# Mutating a nanobody against a gammaproteobacterial heme-binding protein

The target was a heme-binding protein from Gammaproteobacteria, or possibly one domain of it. Its site was largely helical, with neighboring strand and loop residues, and the binder was a 116-residue nanobody (VHH).

Target sequence: MNVTSRSHITLSLQAIIELGDFAQKAAENVGIDIVFSFVDHAGSQRYFFVMDQALLVSHELARQKAWTAVALKMPTLDLTEKVLPGQSLYGLQHAPNVCCIGGGLPIWESGQLLGAIGISGGTVEQDCAIAQASISLFTR

Starting nanobody: QVQLQESGGGLVQPGGSLRLSCAASGDVSSISTMGWYRQSPGKQRELVATITKGGGTLHVYSVKGRFTISRENAKNAWYLQMNSLKPEDTGVYYCHALLSYSPGSWGQGTQVTVSS

Backbone model:
């Protein structure tokens, strides 16, 4: 018997791979190598790749950006000002697994959070542009 | 909801210039990042440039030094200044608004044709 069950809309693995393909193409057009991570609405990493020359630190940062974006339901770029000295969330940047650097973006459909991607490999502007392009071209 | 309208496309000779405009209306304060994309004949839509709420910009290699993305906060407008245009810049140019808490929005596109 299931009287309160709801179907949860989520991305298929194939859709997640397509997000990754758009991100990789955008990274190539920008001229950098990235690490890509997708984290689902429940906090599980479902897909991850490393381009050949990506920075070692980006392996963890991409995952953390994706996790942070889904966990807080916001772009990680939006956290940058909120964790400055004197701000109420200053301590958040010290929490384990949280990354307040731009490059993490949540994915929304019909008011539901499907998950998030995290991009790391370049400047904040490069990471954010690649993340945006991935989602924008995918939801086209 | 955010509505976007591109303008400023047209026919131009190689080496010429155009300025594209993207006017936004609706919940403009929710826009996190604006981007310009293009779709050349027979190709997939691709990123050209972005500008974040904080003003940081990114241009892809193929347009760096020739194109400049900018914004005018008072008019809720974003621009793409395109200089030194080449035939390979021909395509439909779209603006896209990335929203902080909801799906993003696309404009309808404006045609840019670079040919002699």
């Amino acid at each position: 018997m299931n009287v309160t069950s709801r179907s949860h809309i989520t991305l298929s693995l194939q859709a997640i791979i397509e997000l990754g393909d758009f991100a990789q193409k955008a990274a190539e057009n920008v001229g950098i190598d990235i690490v890509f991570s997708f984290v689902d609405h429940a906090g599980s990493q479902r897909y991850f790749f490393v381009m050949d020359q990506a920075l070692l630190v980006s392996h963890e940062l991409a995952r953390q950006k994706a996790w942070t974006a889904v966990a807080l339901k916001m772009p990680t770029l939006d956290l940058t000002e909120k964790v400055l000295p004197g701000q109420s969330l200053y301590g958040l940047q010290h929490a384990p697994n949280v990354c307040c650097i731009g490059g993490g973006l949540p994915i929304w459909e019909s008011g539901q959070l499907l998950g998030a991607i995290g991009i790391s490999g370049g400047t904040v502007e490069q990471d954010c542009a690649i993340a945006q392009a991935s989602i924008s071209l995918f939801t086209r | 909801q955010v509505q976007l309208q591109e303008s400023g496309g047209g026919l131009v000779q190689p080496g010429g210039s155009l300025r594209l405009s993207c006017a936004a209306s609706g919940d403009v304060s929710s826009i996190s990042t604006m981007g310009w994309y293009r779709q050349s004949p027979g190709k997939q839509r691709e990123l050209v440039a972005t500008i974040t709420k904080g003003g940081g910009t990114l241009h892809v290699y193929s347009v760096k030094g020739r194109f400049t993305i900018s914004r005018e906060n008072a008019k809720n407008a974003w621009y793409l200044q395109m200089n030194s245009l080449k035939p390979e810049d021909t395509g439909v140019y779209y603006c896209h608004a990335l929203l902080s808490y909801s799906p993003g929005s696309w404009g309808q596109g404006t045609q840019v044709t670079v040919s002699s």

Numbering runs sequentially along each chain and follows no antibody scheme. All structures and effects came from computational prediction, and real binding may differ. Each variant was built on and compared with the best design so far, called the working design.

## Thr33Leu/Gly56Asp

The binder's Thr33, in CDR1, rested against target Gln132, while Gly56, in CDR2, grazed target Glu125. In silico, mutating both left affinity about the same, and neither mutation was kept.

Leu33 reached target Cys128 and formed a backbone hydrogen bond with Gln132, but Asp56 put its negative charge beside Glu125. Better packing and charge repulsion may have cancelled out, though the pair could not establish that.

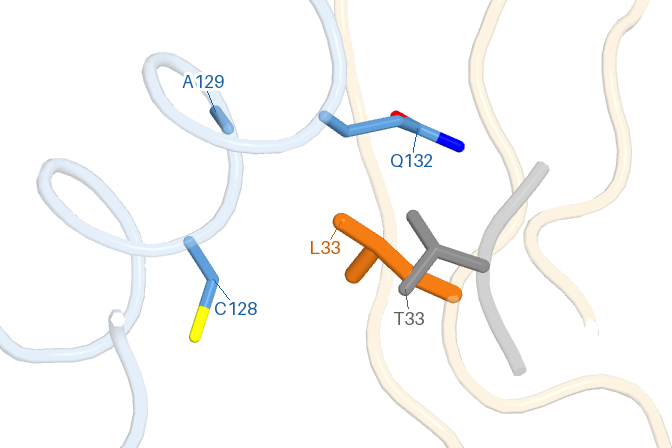
Thr33Leu near target Cys128, Ala129 and Gln132, with the old side chain in gray, the new one in orange and target residues in blue. The close-ups each come from a single predicted structure, whose polar contacts are dashed; the text goes by what most predictions agree on, which may be fewer bonds.

## His96Lys/Ser100Asp

In CDR3, His96 hydrogen-bonded to target Gln132 and Ser136, and Ser100 to target Asp78. This variant was predicted to bind far less tightly than the working design and was dropped.

Lys96 gave up Gln132 and bonded to target Thr139 and the Ser136 backbone. Asp100 lost the bond to Asp78, as might be expected of two acids. Either mutation could have caused the loss.

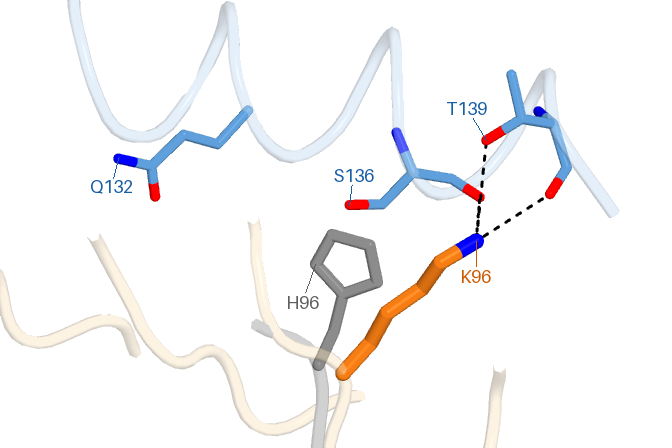
His96Lys with target Gln132, Ser136 and Thr139.

## Gly35Asn

Gly35, in CDR1, made only slight contact with target Gln132. Asparagine here was flagged as probably binding much more loosely and was rejected.

The model could no longer place the nanobody reliably. Glycine has no side chain, so one reading was that the target helix lay too close to admit one this large.

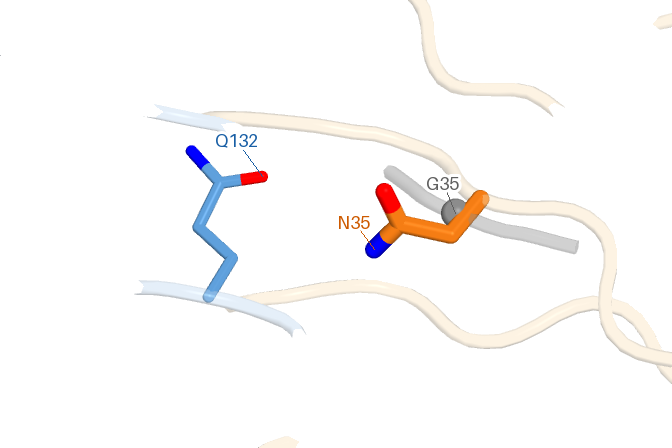
Gly35Asn beside target Gln132.

## Leu98Val/Ser100Arg

CDR3's Leu98 lay against target Leu105 and Gln132, and Ser100 bonded to target Asp78. In silico, the pair lowered affinity, so it was set aside.

Val98 kept Gln132 but no longer reached Leu105. Arg100 traded the Asp78 bond for a backbone hydrogen bond with target Trp108. Shortening the leucine plausibly cost hydrophobic packing, although this variant alone could not apportion the effect.

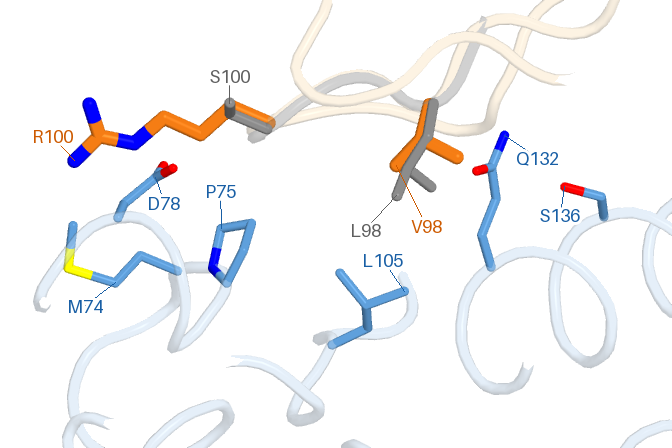
Leu98Val/Ser100Arg with target Met74, Pro75, Asp78, Leu105, Gln132 and Ser136.

## Tyr101Phe

Tyr101, in CDR3, leaned on target Met74. The phenylalanine variant was expected to bind about as well as the working design, which stayed in place.

Phe101 preserved the Met74 contact, suggesting that the tyrosine hydroxyl had contributed little.

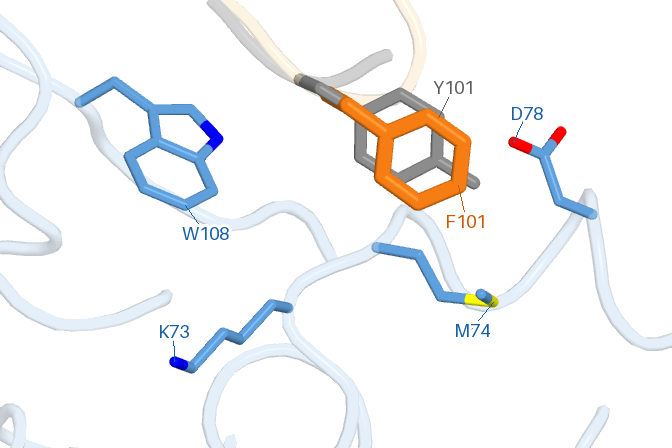
Tyr101Phe with target Lys73, Met74, Asp78 and Trp108.

## Tyr101Pro

Proline replaced the same CDR3 ring that touched target Met74. Predicted binding was probably indistinguishable from the working design, and the mutation was not adopted.

Pro101 made a backbone hydrogen bond with target Trp108, while the binder's Pro103 lost its contact there. The loop apparently tolerated both a stiffer backbone and the loss of the aromatic ring.

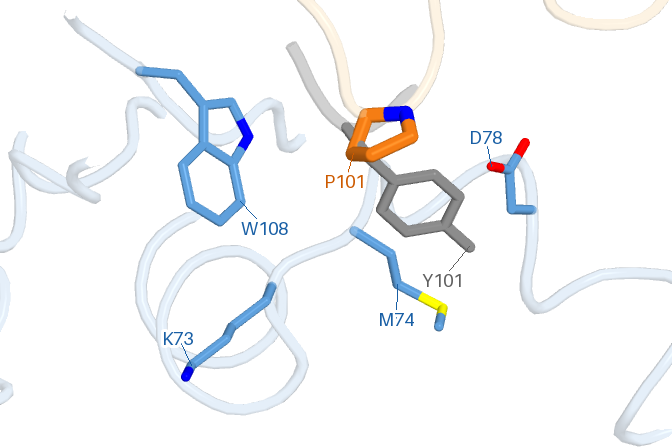
Tyr101Pro with target Lys73, Met74, Asp78 and Trp108.

## Tyr101Asp

Here a short acid replaced Tyr101, the binder's contact with target Met74. In silico, affinity hardly changed, and tyrosine was retained.

Asp101 only brushed target Trp108, and the binder's Ser100 lost its bond to target Asp78. Neither that bond nor the Met74 contact seemed essential.

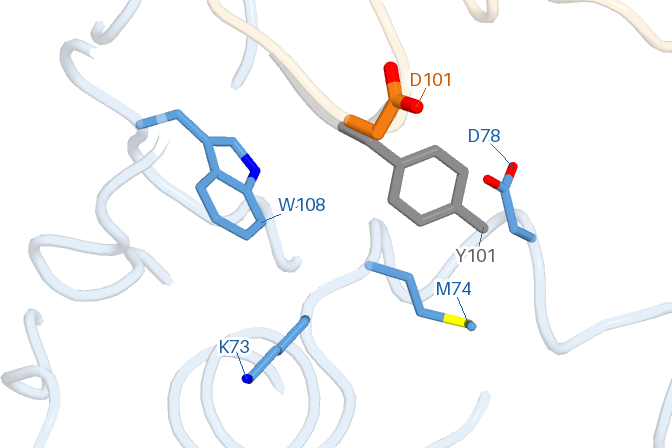
Tyr101Asp with target Lys73, Met74, Asp78 and Trp108.

## Gly56Tyr/Tyr101Phe

The binder's Gly56 sat at the edge of target Glu125, and Tyr101 touched target Met74. This variant was predicted to bind far more weakly and was discarded.

Tyr56 pressed against Glu125, and Phe101 kept Met74. Since Tyr101Phe alone had been neutral, suspicion fell on Tyr56. The contacts showed no obvious fault, but a bulky ring may have suited this part of CDR2 poorly.

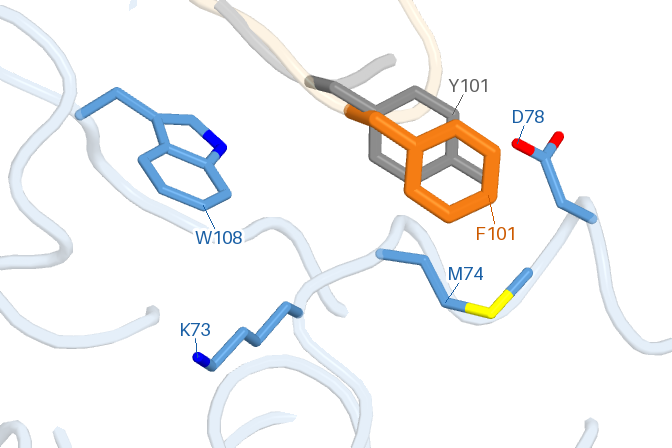
Tyr101Phe with target Lys73, Met74, Asp78 and Trp108.

## Thr57Leu

Thr57, in CDR2, had only a glancing contact with target Glu125. Leucine was flagged as probably making no difference to binding and was not carried forward.

Leu57 stayed just as peripheral, so its added hydrophobic surface presumably found nothing to cover.

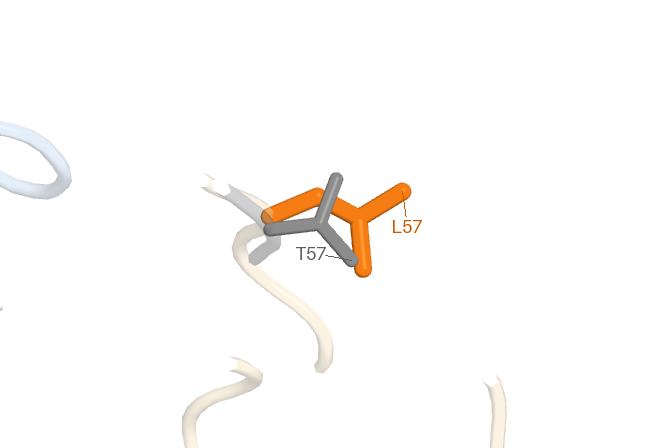
Thr57Leu, with no target residue close enough to be drawn.

## Ser100Arg

The binder's Ser100, hydrogen-bonded to target Asp78, became arginine on its own. In silico, affinity was about level, and the working design stood.

Arg100 formed a salt bridge with Asp78 and a backbone bond with target Trp108. Meanwhile the binder's His96 lost its bond to target Gln132, and Tyr101 left target Met74, perhaps offsetting the gains. This neutral result pointed to Val98 as the likelier liability in Leu98Val/Ser100Arg.

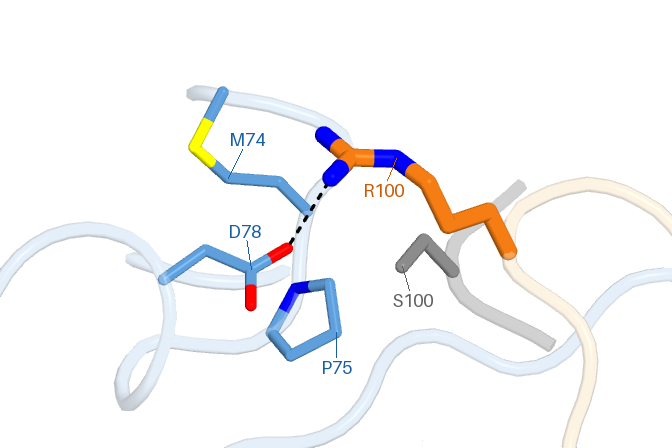
Ser100Arg with target Met74, Pro75 and Asp78.

## Gly56Ser

Serine added a small polar side chain where the binder's Gly56 skimmed target Glu125. The variant was expected to match the working design's binding and was not kept.

Ser56 made fuller contact with Glu125, while the binder's Thr52 lost target Leu77 and His96 lost its bond to target Gln132. The position evidently had room for a small residue, without profiting from it.

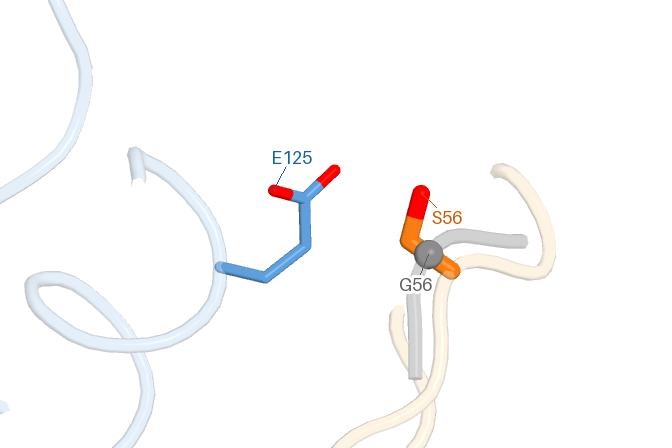
Gly56Ser beside target Glu125.

## Leu58Phe/Tyr101Gln

Leu58, in CDR2, nestled among target Val30, Gln126 and Ala129, and Tyr101 met target Met74. Predicted binding for the pair was probably no different, so neither was adopted.

Phe58 added target Glu125 to its neighbors, and Gln101 moved to target Trp108. The binder's framework residues Val60 and Tyr61 both lost target Asn29, so the larger ring may have gained one contact at the expense of others.

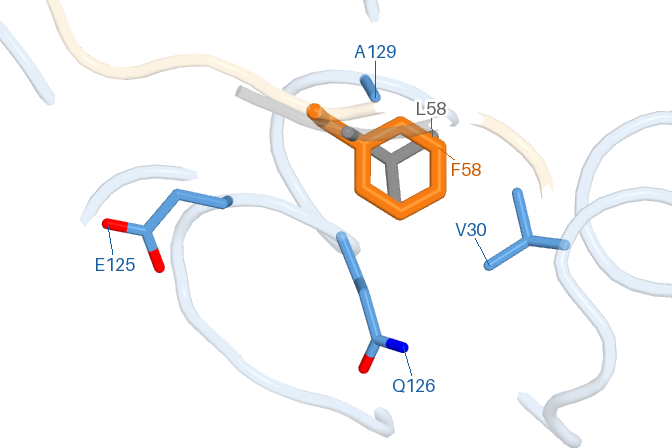
Leu58Phe with target Val30, Glu125, Gln126 and Ala129.

## Ser32Thr

Ser32, in CDR1, lightly touched target Asp78. In silico, threonine left affinity essentially unaltered, and serine stayed.

Thr32 held no consistent contact with the target. Several CDR3 contacts also lapsed, including Ser100's bond to Asp78, again suggesting that this bond mattered little.

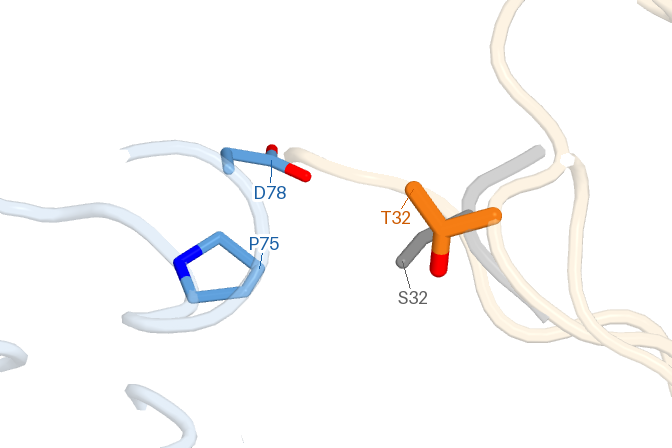
Ser32Thr near target Pro75 and Asp78.

## Thr33Leu/Ser100Trp

The binder's Thr33 touched target Gln132, and Ser100 bonded to target Asp78. This variant was predicted to bind more tightly and became the new working design.

Leu33 again reached target Cys128 and made a backbone bond with Gln132. Trp100 settled against target Pro75, a favorable type of partner for an aromatic ring, and formed a backbone bond with target Trp108. The framework's Tyr37 took over from His96 in bonding to target Ser136, and the binder's Tyr101 left target Met74. Greater nonpolar burial was a plausible explanation, but neither mutation was tested alone.

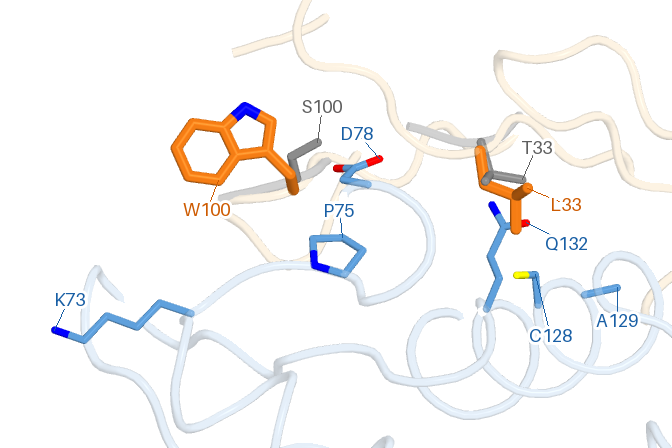
Thr33Leu/Ser100Trp with target Lys73, Pro75, Asp78, Cys128, Ala129 and Gln132.

## Gly56Pro/Tyr101Trp

In the new working design, Gly56 grazed target Glu125 and Tyr101 just reached target Trp108. The pair was flagged as probably binding far more loosely and was rejected.

Pro56 contacted Glu125, but the binder's Leu58 lost that residue and Tyr37 lost its bond to target Ser136. Trp101 remained marginal. Proline may have strained CDR2 by restricting a flexible backbone, though a cost from the tryptophan could not be excluded.

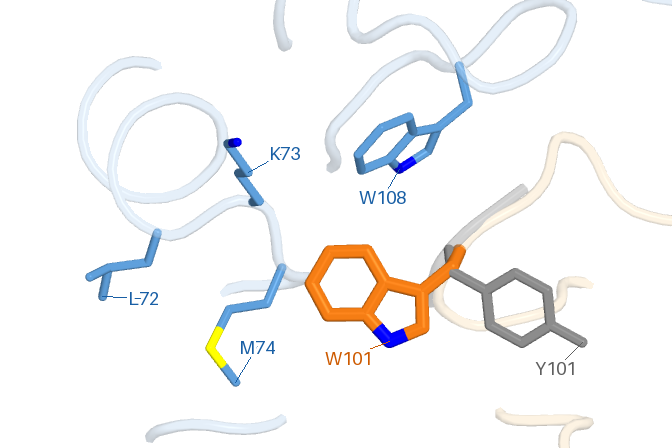
Tyr101Trp with target Leu72, Lys73, Met74 and Trp108.

## Leu98Arg

Arginine replaced the CDR3 leucine that lay against target Leu105 and Gln132. In silico, affinity fell sharply, and leucine was retained.

Arg98 kept both neighbors, added target Pro75 and hydrogen-bonded to Gln132. However, the binder's Leu33 lost target Cys128 and its backbone bond with Gln132, and Tyr37 lost a bond to the backbone of target Ala133. A long, charged side chain in this partly hydrophobic spot probably disturbed the packing around it.

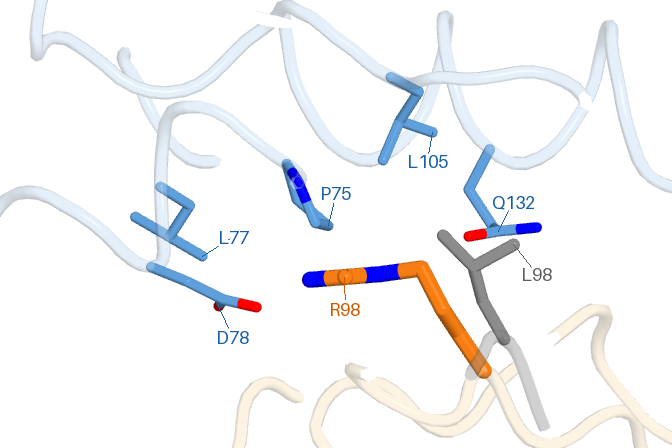
Leu98Arg with target Pro75, Leu77, Asp78, Leu105 and Gln132.

## Tyr101Glu

The binder's Tyr101 still had only a faint contact with target Trp108. The glutamate variant was expected to bind more tightly and became the working design.

Glu101 lay against Trp108, and the binder's Trp100 gained contacts with target Met74 and Asp78, including a hydrogen bond to the latter. No salt bridge appeared, so the benefit may have come from letting Trp100 seat more fully. That would fit the neutral result for aspartate, which was tested before Trp100 was present.

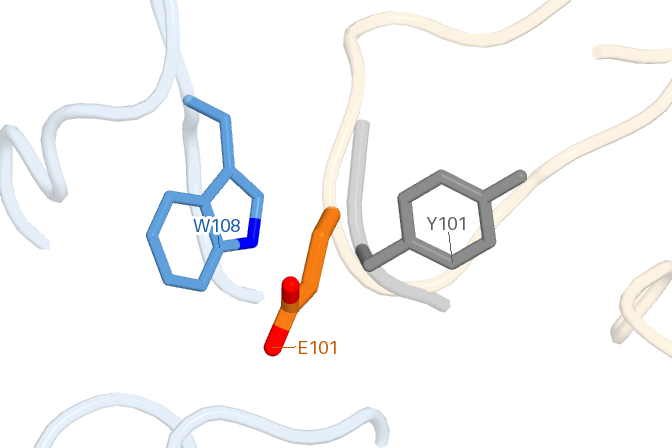
Tyr101Glu beside target Trp108.

## Gly35Phe

Phenylalanine placed a large ring where CDR1's Gly35 came just within reach of target Gln132. Predicted binding was probably far weaker, and the mutation was dropped.

As with asparagine, no reliable bound arrangement emerged. That polar and nonpolar replacements fared alike suggested a lack of space.

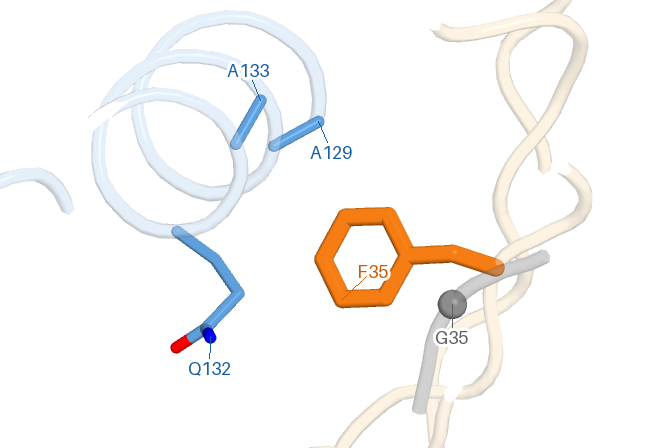
Gly35Phe with target Ala129, Gln132 and Ala133.

## The resulting design

The best design overall carried Thr33Leu/Ser100Trp/Tyr101Glu. It was predicted to bind far better than the starting nanobody, with a confidently modelled interface.

Final nanobody: QVQLQESGGGLVQPGGSLRLSCAASGDVSSISLMGWYRQSPGKQRELVATITKGGGTLHVYSVKGRFTISRENAKNAWYLQMNSLKPEDTGVYYCHALLWESPGSWGQGTQVTVSS

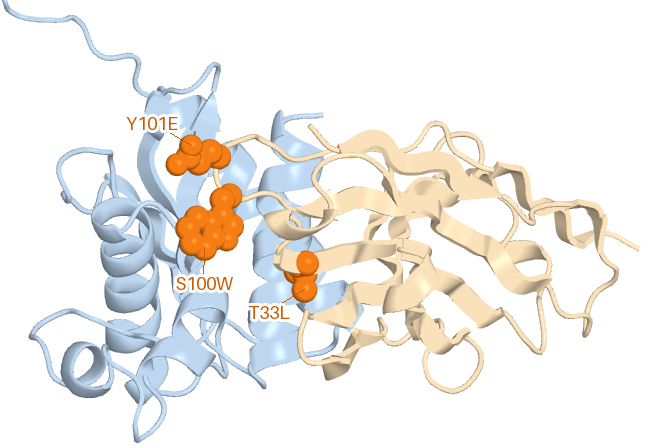
The whole final complex, with the target in pale blue, the binder in pale orange and side chains that differ from the start as orange spheres.

## What the target wants from a binder

The predictions favored close, largely nonpolar coverage of the target helix containing Gln132. The binder's Leu33 covered target Cys128 and Gln132, and Leu98 spanned target Gln132 and Leu105. Framework residues Tyr37, Leu47 and Trp106 covered target Ala129, Ala133, Ser136 and Leu137 between them, though they were never varied. In CDR2, Leu58 met target Val30 and Gln126, while His96 in CDR3 supplied a hydrogen bond to Gln132.

Around target Met74, Pro75 and Asp78, the favored arrangement was tryptophan at binder position 100, introduced together with Leu33, and glutamate at 101 against target Trp108. An arginine salt bridge to Asp78 brought no predicted gain. Position 101 accepted varied side chains while serine occupied 100, and the mutations tried at 32 and 57 made little difference.

The predictions argued for keeping glycine at binder position 35, leucine at 98 and a small residue at 56. They argued against arginine at 98 and the His96Lys/Ser100Asp pair and, less certainly because each had a companion mutation, against valine at 98 and tyrosine or proline at 56.